Engineer: The target is the FAS1 domain-containing protein YDR262W from Saccharomyces cerevisiae: KNVVNLITFKDSNGKLHKRLAPEEIPPRLHNSQVNSYPLGYKGMRDFSRPAVNLDDILGTQQRKQQEFLAELSPLSLESKLSLVNEVQIFASYVRNDVETYNKVSDPNEDLIIIAPTNRAVSQLTLKPWQFPNNIDKLESDGATEKELDTAIQENISKFVRSHIVVYNDDKNSYKKVSPGCTLLQSIDFTESKKSDSETGGDILLKKEGEVYYVASSRDEKFHAVESIENGSNGVILMVDFTLVGP

The starting nanobody, numbered sequentially along its chain, is: AVQLQASGGGFVQPGGSLRLSCAASGRHFSKFAMGWFRQAPGKEREFVSAISSSGGSTYYADSVKGRFTISRDNSKNTVYLQMNSLRAEDTATYYCAKDLYAGDSYYFDYWGQGTQVTVSS

The two are predicted to dock like this:
Amino acid sequence: KNVVNLITFKDSNGKLHKRLAPEEIPPRLHNSQVNSYPLGYKGMRDFSRPAVNLDDILGTQQRKQQEFLAELSPLSLESKLSLVNEVQIFASYVRNDVETYNKVSDPNEDLIIIAPTNRAVSQLTLKPWQFPNNIDKLESDGATEKELDTAIQENISKFVRSHIVVYNDDKNSYKKVSPGCTLLQSIDFTESKKSDSETGGDILLKKEGEVYYVASSRDEKFHAVESIENGSNGVILMVDFTLVGP
Amino acid sequence: AVQLQASGGGFVQPGGSLRLSCAASGRHFSKFAMGWFRQAPGKEREFVSAISSSGGSTYYADSVKGRFTISRDNSKNTVYLQMNSLRAEDTATYYCAKDLYAGDSYYFDYWGQGTQVTVSS
């Protein structure tokens, strides 16, 4: 019994193709390099600043002239996710959730995506489509095909939305807890009407030295961000753990 | 557990055609991408073709483009591989596989028994 994956590559005409993953995986940029990346101001041709500046804990600046940046700067987060093979499973789930996919593709959004690696997802005792709705139990209890599809979709959507923060002019997307540590609200957190919302967020971001760390606010177990990808409409923080699990 | 049953292999002359089928158990088959792979003796496993959960996207290895067509029938929990213009180098055991993660991750497991395709005069 073997698990294999197909990776995506783009040919010289811009068309996407699939092939077996090679044994070698291309190197990724290390976390310690995030502050040296040229990313422009939201105006013309300034690539010295990221669209989302983690050191500012994401001030409320507007993304003026974002269309110009997209023309002259890094790809959208949607495009980046499609080509970062280390987060292939998570990227597929983003595409599966229409509302999230639309945000990741929207040049007027500013997002922080905390993208779990394929390894992190594969180590879960249940696949993300299997929780928190217990799909096996629903099936044995006689759920219809439509009910199962809905429950699976809900599971996938919740998993995806627990890993994405909308940063915009609205300060509800984050609040500082202490110097160098900020509490963030995932899309799932802000959409939950059942939250005992005393905490104000479900994701912790901190910086120690030149390394960024992420934790669930529930357990406060910090993990180093393994790489950072800047896109035209935000940033991807690659981590070797998942923010939610079974 | 998901069971995959590949069938339709056999002996065929060069230039001939075969149609492989792979039946999958499970009620939510339509949420998963499916793929075909092949392995000849002494060689590494090779990607042949993949199809998205809805059937809306298909992918082929360069060696089979234009000759092979993947399709699926979600009402029958079955994926097919139509192989035309067969060549000696298509001789292999063909395996079907199912996406582990739903949502078209193309992260395949659940290999069934293969079906042998032999192309020789």

Analyst: Every structure and outcome here is computed, with nothing measured in a lab.

Engineer: What does G103Q, in the binder's CDR3, do?

Analyst: It makes a far poorer predicted binder. G103 only grazes S92 and N96 on a target helix, and with glutamine there the model cannot place the nanobody reliably. The likely reason is that a long side chain does not fit so close to the helix. The starting design remains the template, the design on which the next edit is made.

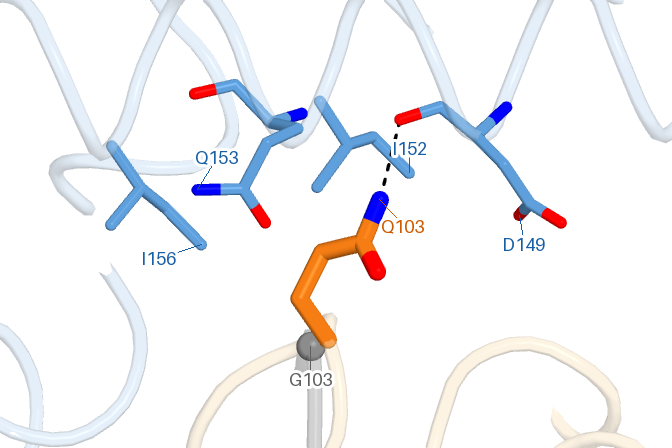
G103Q with the old binder laid onto the new pose, showing the old side chain in gray, the new one in orange and target residues D149, I152, Q153 and I156 in blue. The close-ups each come from a single predicted structure, whose polar contacts are dashed; a bond that most other predictions lack is treated as absent in the text.

Engineer: How about Y106H, further along CDR3?

Analyst: That mutant ranks far lower. Y106 forms a backbone-to-backbone hydrogen bond with L6 on a target strand, and lies against both L6 and the target's K18. Histidine could in principle make the same backbone bond, yet no dependable complex emerges. This suggests that the larger, less polar ring of tyrosine helps hold the pairing in place. The template is unchanged.

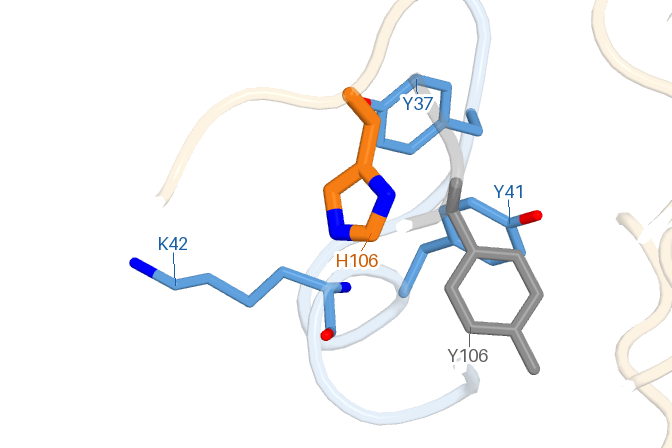
Y106H with the old binder laid onto the new pose, showing target residues Y37, Y41 and K42.

Engineer: And the same swap next door, Y107H?

Analyst: It is strongly disfavored by the calculation and is dropped. Y107 spans two parts of the target, touching V3 and N5 on the strand and Q88, I89 and N118 in the helices. The mutant's placement is too uncertain to read new contacts from, but histidine is probably too small and polar to fill that space.

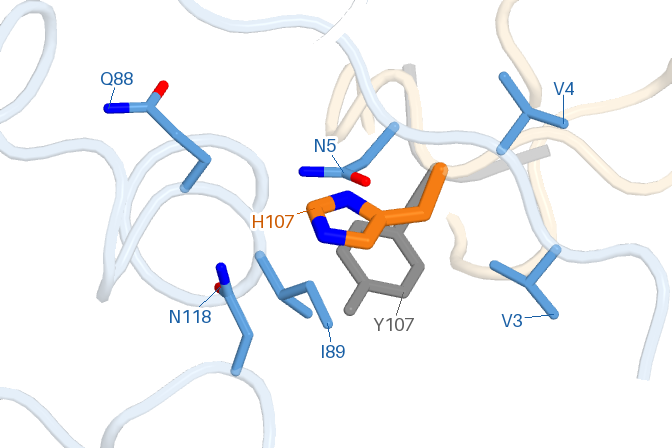
Y107H with target residues V3, V4, N5, Q88, I89 and N118.

Engineer: What happens with Y110Q, at the end of CDR3?

Analyst: It is predicted to be very harmful, so tyrosine stays. Y110 has no consistent contact with the target in this template, and the mutant has no trustworthy pose, so the contacts do not explain the result. The ring may help support the shape of the loop.

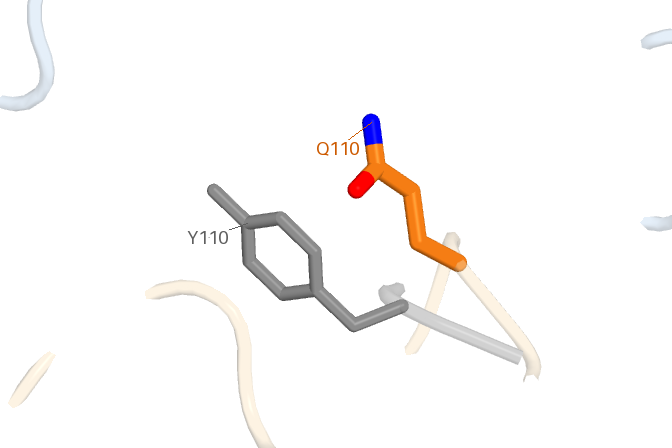
Y110Q with the old binder laid onto the new pose and no target residue near enough to draw.

Engineer: Back at position 103, how does G103S fare?

Analyst: It ranks higher and becomes the template. Where glycine hardly reached the helix, serine hydrogen-bonds to the target's S92 and rests against S92 and Y93. Set beside the glutamine mutant, this suggests room for a small polar group but not a long one. The gain comes despite losses elsewhere: binder R27 gives up its salt bridge to target E145 and its contact with L148, and binder D109 eases away from target V3.

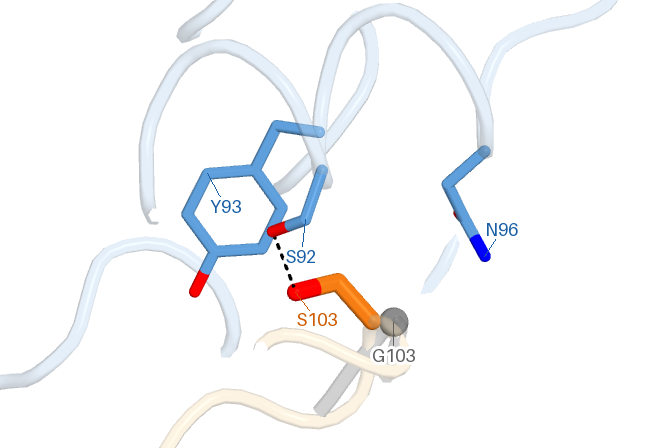
G103S with target residues S92, Y93 and N96.

Engineer: With S103 in place, what about L100R in CDR3?

Analyst: By the model, that mutant is much less likely to bind. L100 sits against the target's V3 and K127 and makes a backbone hydrogen bond to W129. With arginine, no convincing arrangement is found. A longer, positively charged side chain plausibly suits neither the nonpolar valine nor the like-charged lysine. Leucine is kept.

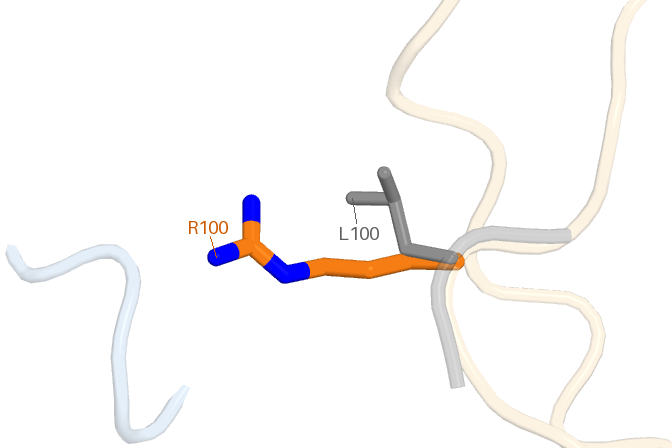
L100R with the old binder laid onto the new pose and no target residue within drawing range.

Engineer: How does D109S, in the same loop, compare with the template?

Analyst: It ranks far lower and is not carried forward. D109 now only brushes the target's N2 and V3, yet serine leaves the model unsure where the binder goes. Such faint contacts do not account for so large an effect. In the starting design D109 forms a salt bridge with target K1, so its charge may matter, or it may help shape the base of CDR3.

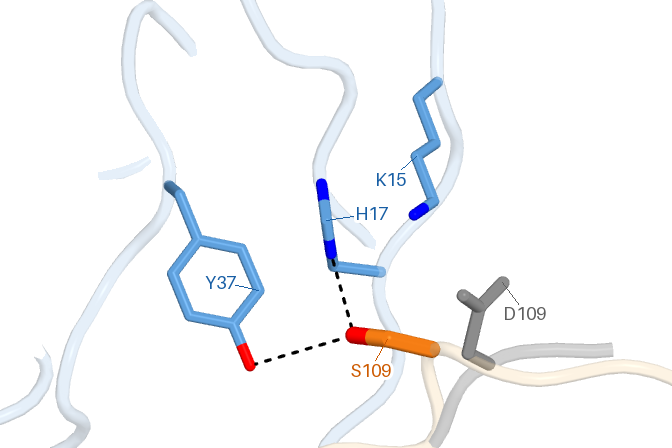
D109S with the old binder laid onto the new pose, showing target residues K15, H17 and Y37.

Engineer: Moving to CDR1, what does H28I do?

Analyst: It gives a better predicted binder. H28 lies against the target's W129 and I152, and isoleucine keeps both while also reaching L148. These helical residues form a hydrophobic patch, which probably suits a branched hydrocarbon better than a polar ring. The template now carries I28 and S103.

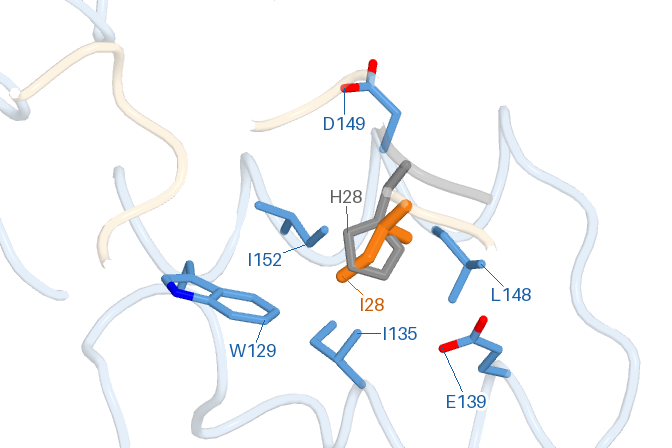
H28I with target residues W129, I135, E139, L148, D149 and I152.

Engineer: What about Y101W in CDR3?

Analyst: The calculation disfavors it. Y101 nestles among the target's I89, Y93, V121, K127 and P128, with a backbone hydrogen bond to Y93. Tryptophan keeps all of that and adds S122. Elsewhere, binder Y106 gains a backbone hydrogen bond to target Q88, and binder W111 meets target K1.

However, the binder's R27 loses a hydrogen bond to the backbone of target E139, while its I28 and L100 lose contact with target L148 and V3, respectively. The bigger ring may shift how the whole binder sits, so extra contact at the edited position need not be a net gain. The template keeps Y101.

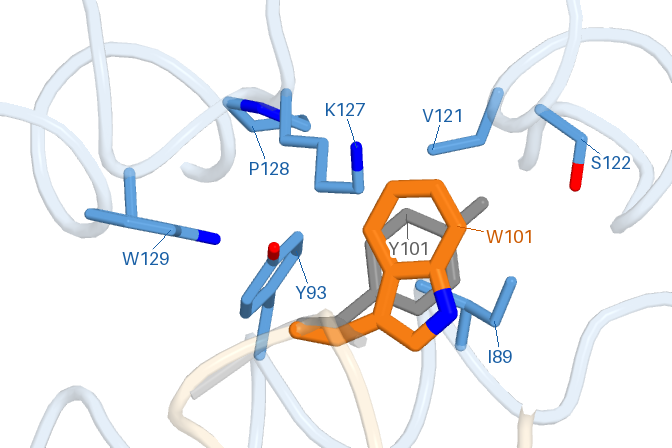
Y101W with target residues I89, Y93, V121, S122, K127, P128 and W129.

Engineer: And K31Y, in CDR1?

Analyst: That is a much poorer predicted binder, and it is set aside. K31 lies along D149 and I152 on a target helix and forms a salt bridge with D149. The tyrosine mutant has no well-defined pose. It likely suffers from losing the positive charge beside the aspartate, and a rigid ring may also fit badly where a flexible chain lay.

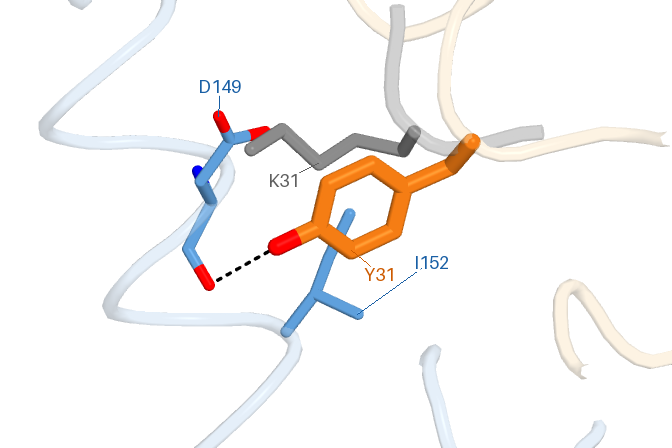
K31Y with target residues D149 and I152.

Engineer: What does the neighboring edit, F32V, do?

Analyst: It is predicted to be harmless, ranking about level with the template. F32 touches the target's W129, whereas valine makes no lasting contact. Binder R27 trades its hydrogen bonds to the backbone of target E139 and A143 for contact with I135 and a salt bridge with D136. Binder R45 gains a hydrogen bond to target N2, and binder I28 loses target L148. Either the ring contributes little or these shifts make up for it. With no clear gain, F32 stays.

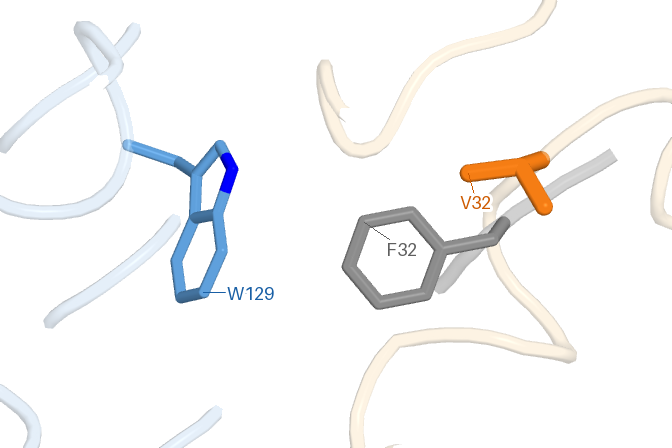
F32V with target residue W129.

Engineer: Returning to position 31, how does K31R do?

Analyst: It is slightly favored by the calculation. Arginine keeps the salt bridge with target D149 and the contact with I152, and adds hydrogen bonds to Q153 and the backbone of D149. Its broad charged tip seems to do lysine's job while reaching more partners, which agrees with the tyrosine result.

Nearby, binder R27 regains its salt bridge with target E145 and its contact with L148, but loses its hydrogen bond to the E139 backbone. Binder I28 adds a backbone hydrogen bond to E145. R31 joins the template.

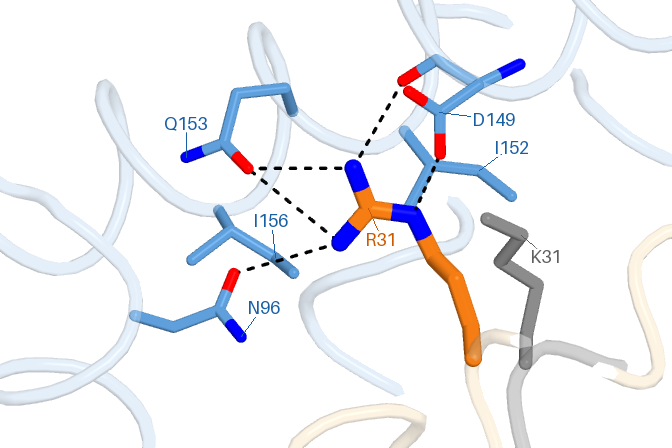
K31R with target residues N96, D149, I152, Q153 and I156.

Engineer: In CDR3 again, what about F108L?

Analyst: It ranks far below the template. F108 pairs its backbone with that of target V4 and rests against L6. Leucine is also hydrophobic, but the model no longer settles on a pose. The broad, flat ring may be needed to steady this stretch of CDR3 along the target strand. The edit is not kept.

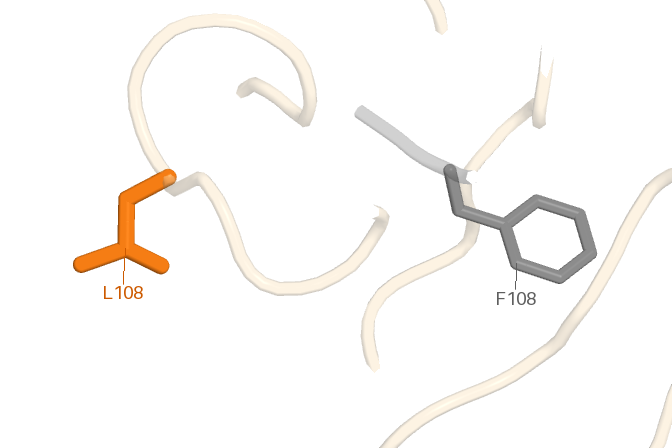
F108L with the old binder laid onto the new pose and no target residue close enough to show.

Engineer: And F108I?

Analyst: That mutant is also far less likely to bind, by the model. No reliable complex remains in which to look for the V4 pairing or the L6 contact. Since leucine and isoleucine fare alike, hydrophobicity alone seems insufficient, and the size or shape of phenylalanine probably matters. The template retains F108.

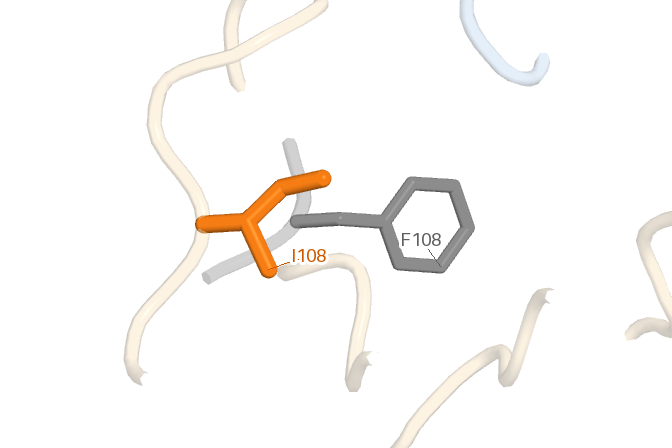
F108I with the old binder laid onto the new pose and no target residue near enough to appear.

Engineer: Which design ranks highest overall?

Analyst: The one carrying H28I, K31R and G103S. It is a far better predicted binder than the start, and its interface is modelled with confidence. Its sequence is: AVQLQASGGGFVQPGGSLRLSCAASGRIFSRFAMGWFRQAPGKEREFVSAISSSGGSTYYADSVKGRFTISRDNSKNTVYLQMNSLRAEDTATYYCAKDLYASDSYYFDYWGQGTQVTVSS

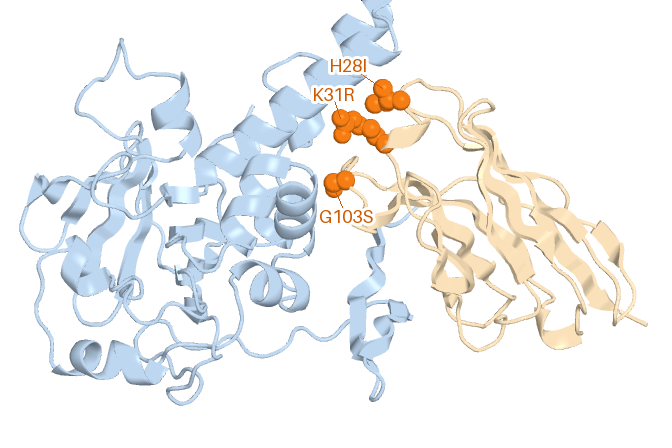
The whole final complex, with the target in pale blue, the binder in pale orange and the side chains changed by H28I, K31R and G103S as orange spheres.

Engineer: So what does this target want from a binder?

Analyst: The predictions favor an aromatic CDR3 running along the target's N-terminal strand. In the final design, binder Y106, F108 and Y110 pair backbone to backbone with target L6, V4 and N2, while Y107 bridges the strand and the helices. The framework's F37 and F47 cover target L6 and L20, though no mutant tests them.

Toward the helices, the calculation prefers closely sized side chains on the binder: leucine at 100, tyrosine over tryptophan at 101, and a small hydrogen-bonding serine at 103. In CDR1 it favors a hydrophobic residue at 28, against target L148 and I152, and a positive charge at 31, facing target D149, with arginine slightly ahead of lysine. Position 32 tolerates valine.

The predictions argue against arginine at 100, glutamine at 103, tyrosine at 31, histidine at 106 or 107, and leucine or isoleucine at 108. They also favor keeping D109 and Y110, whose replacement is predicted to be very harmful even in templates where they make little contact with the target.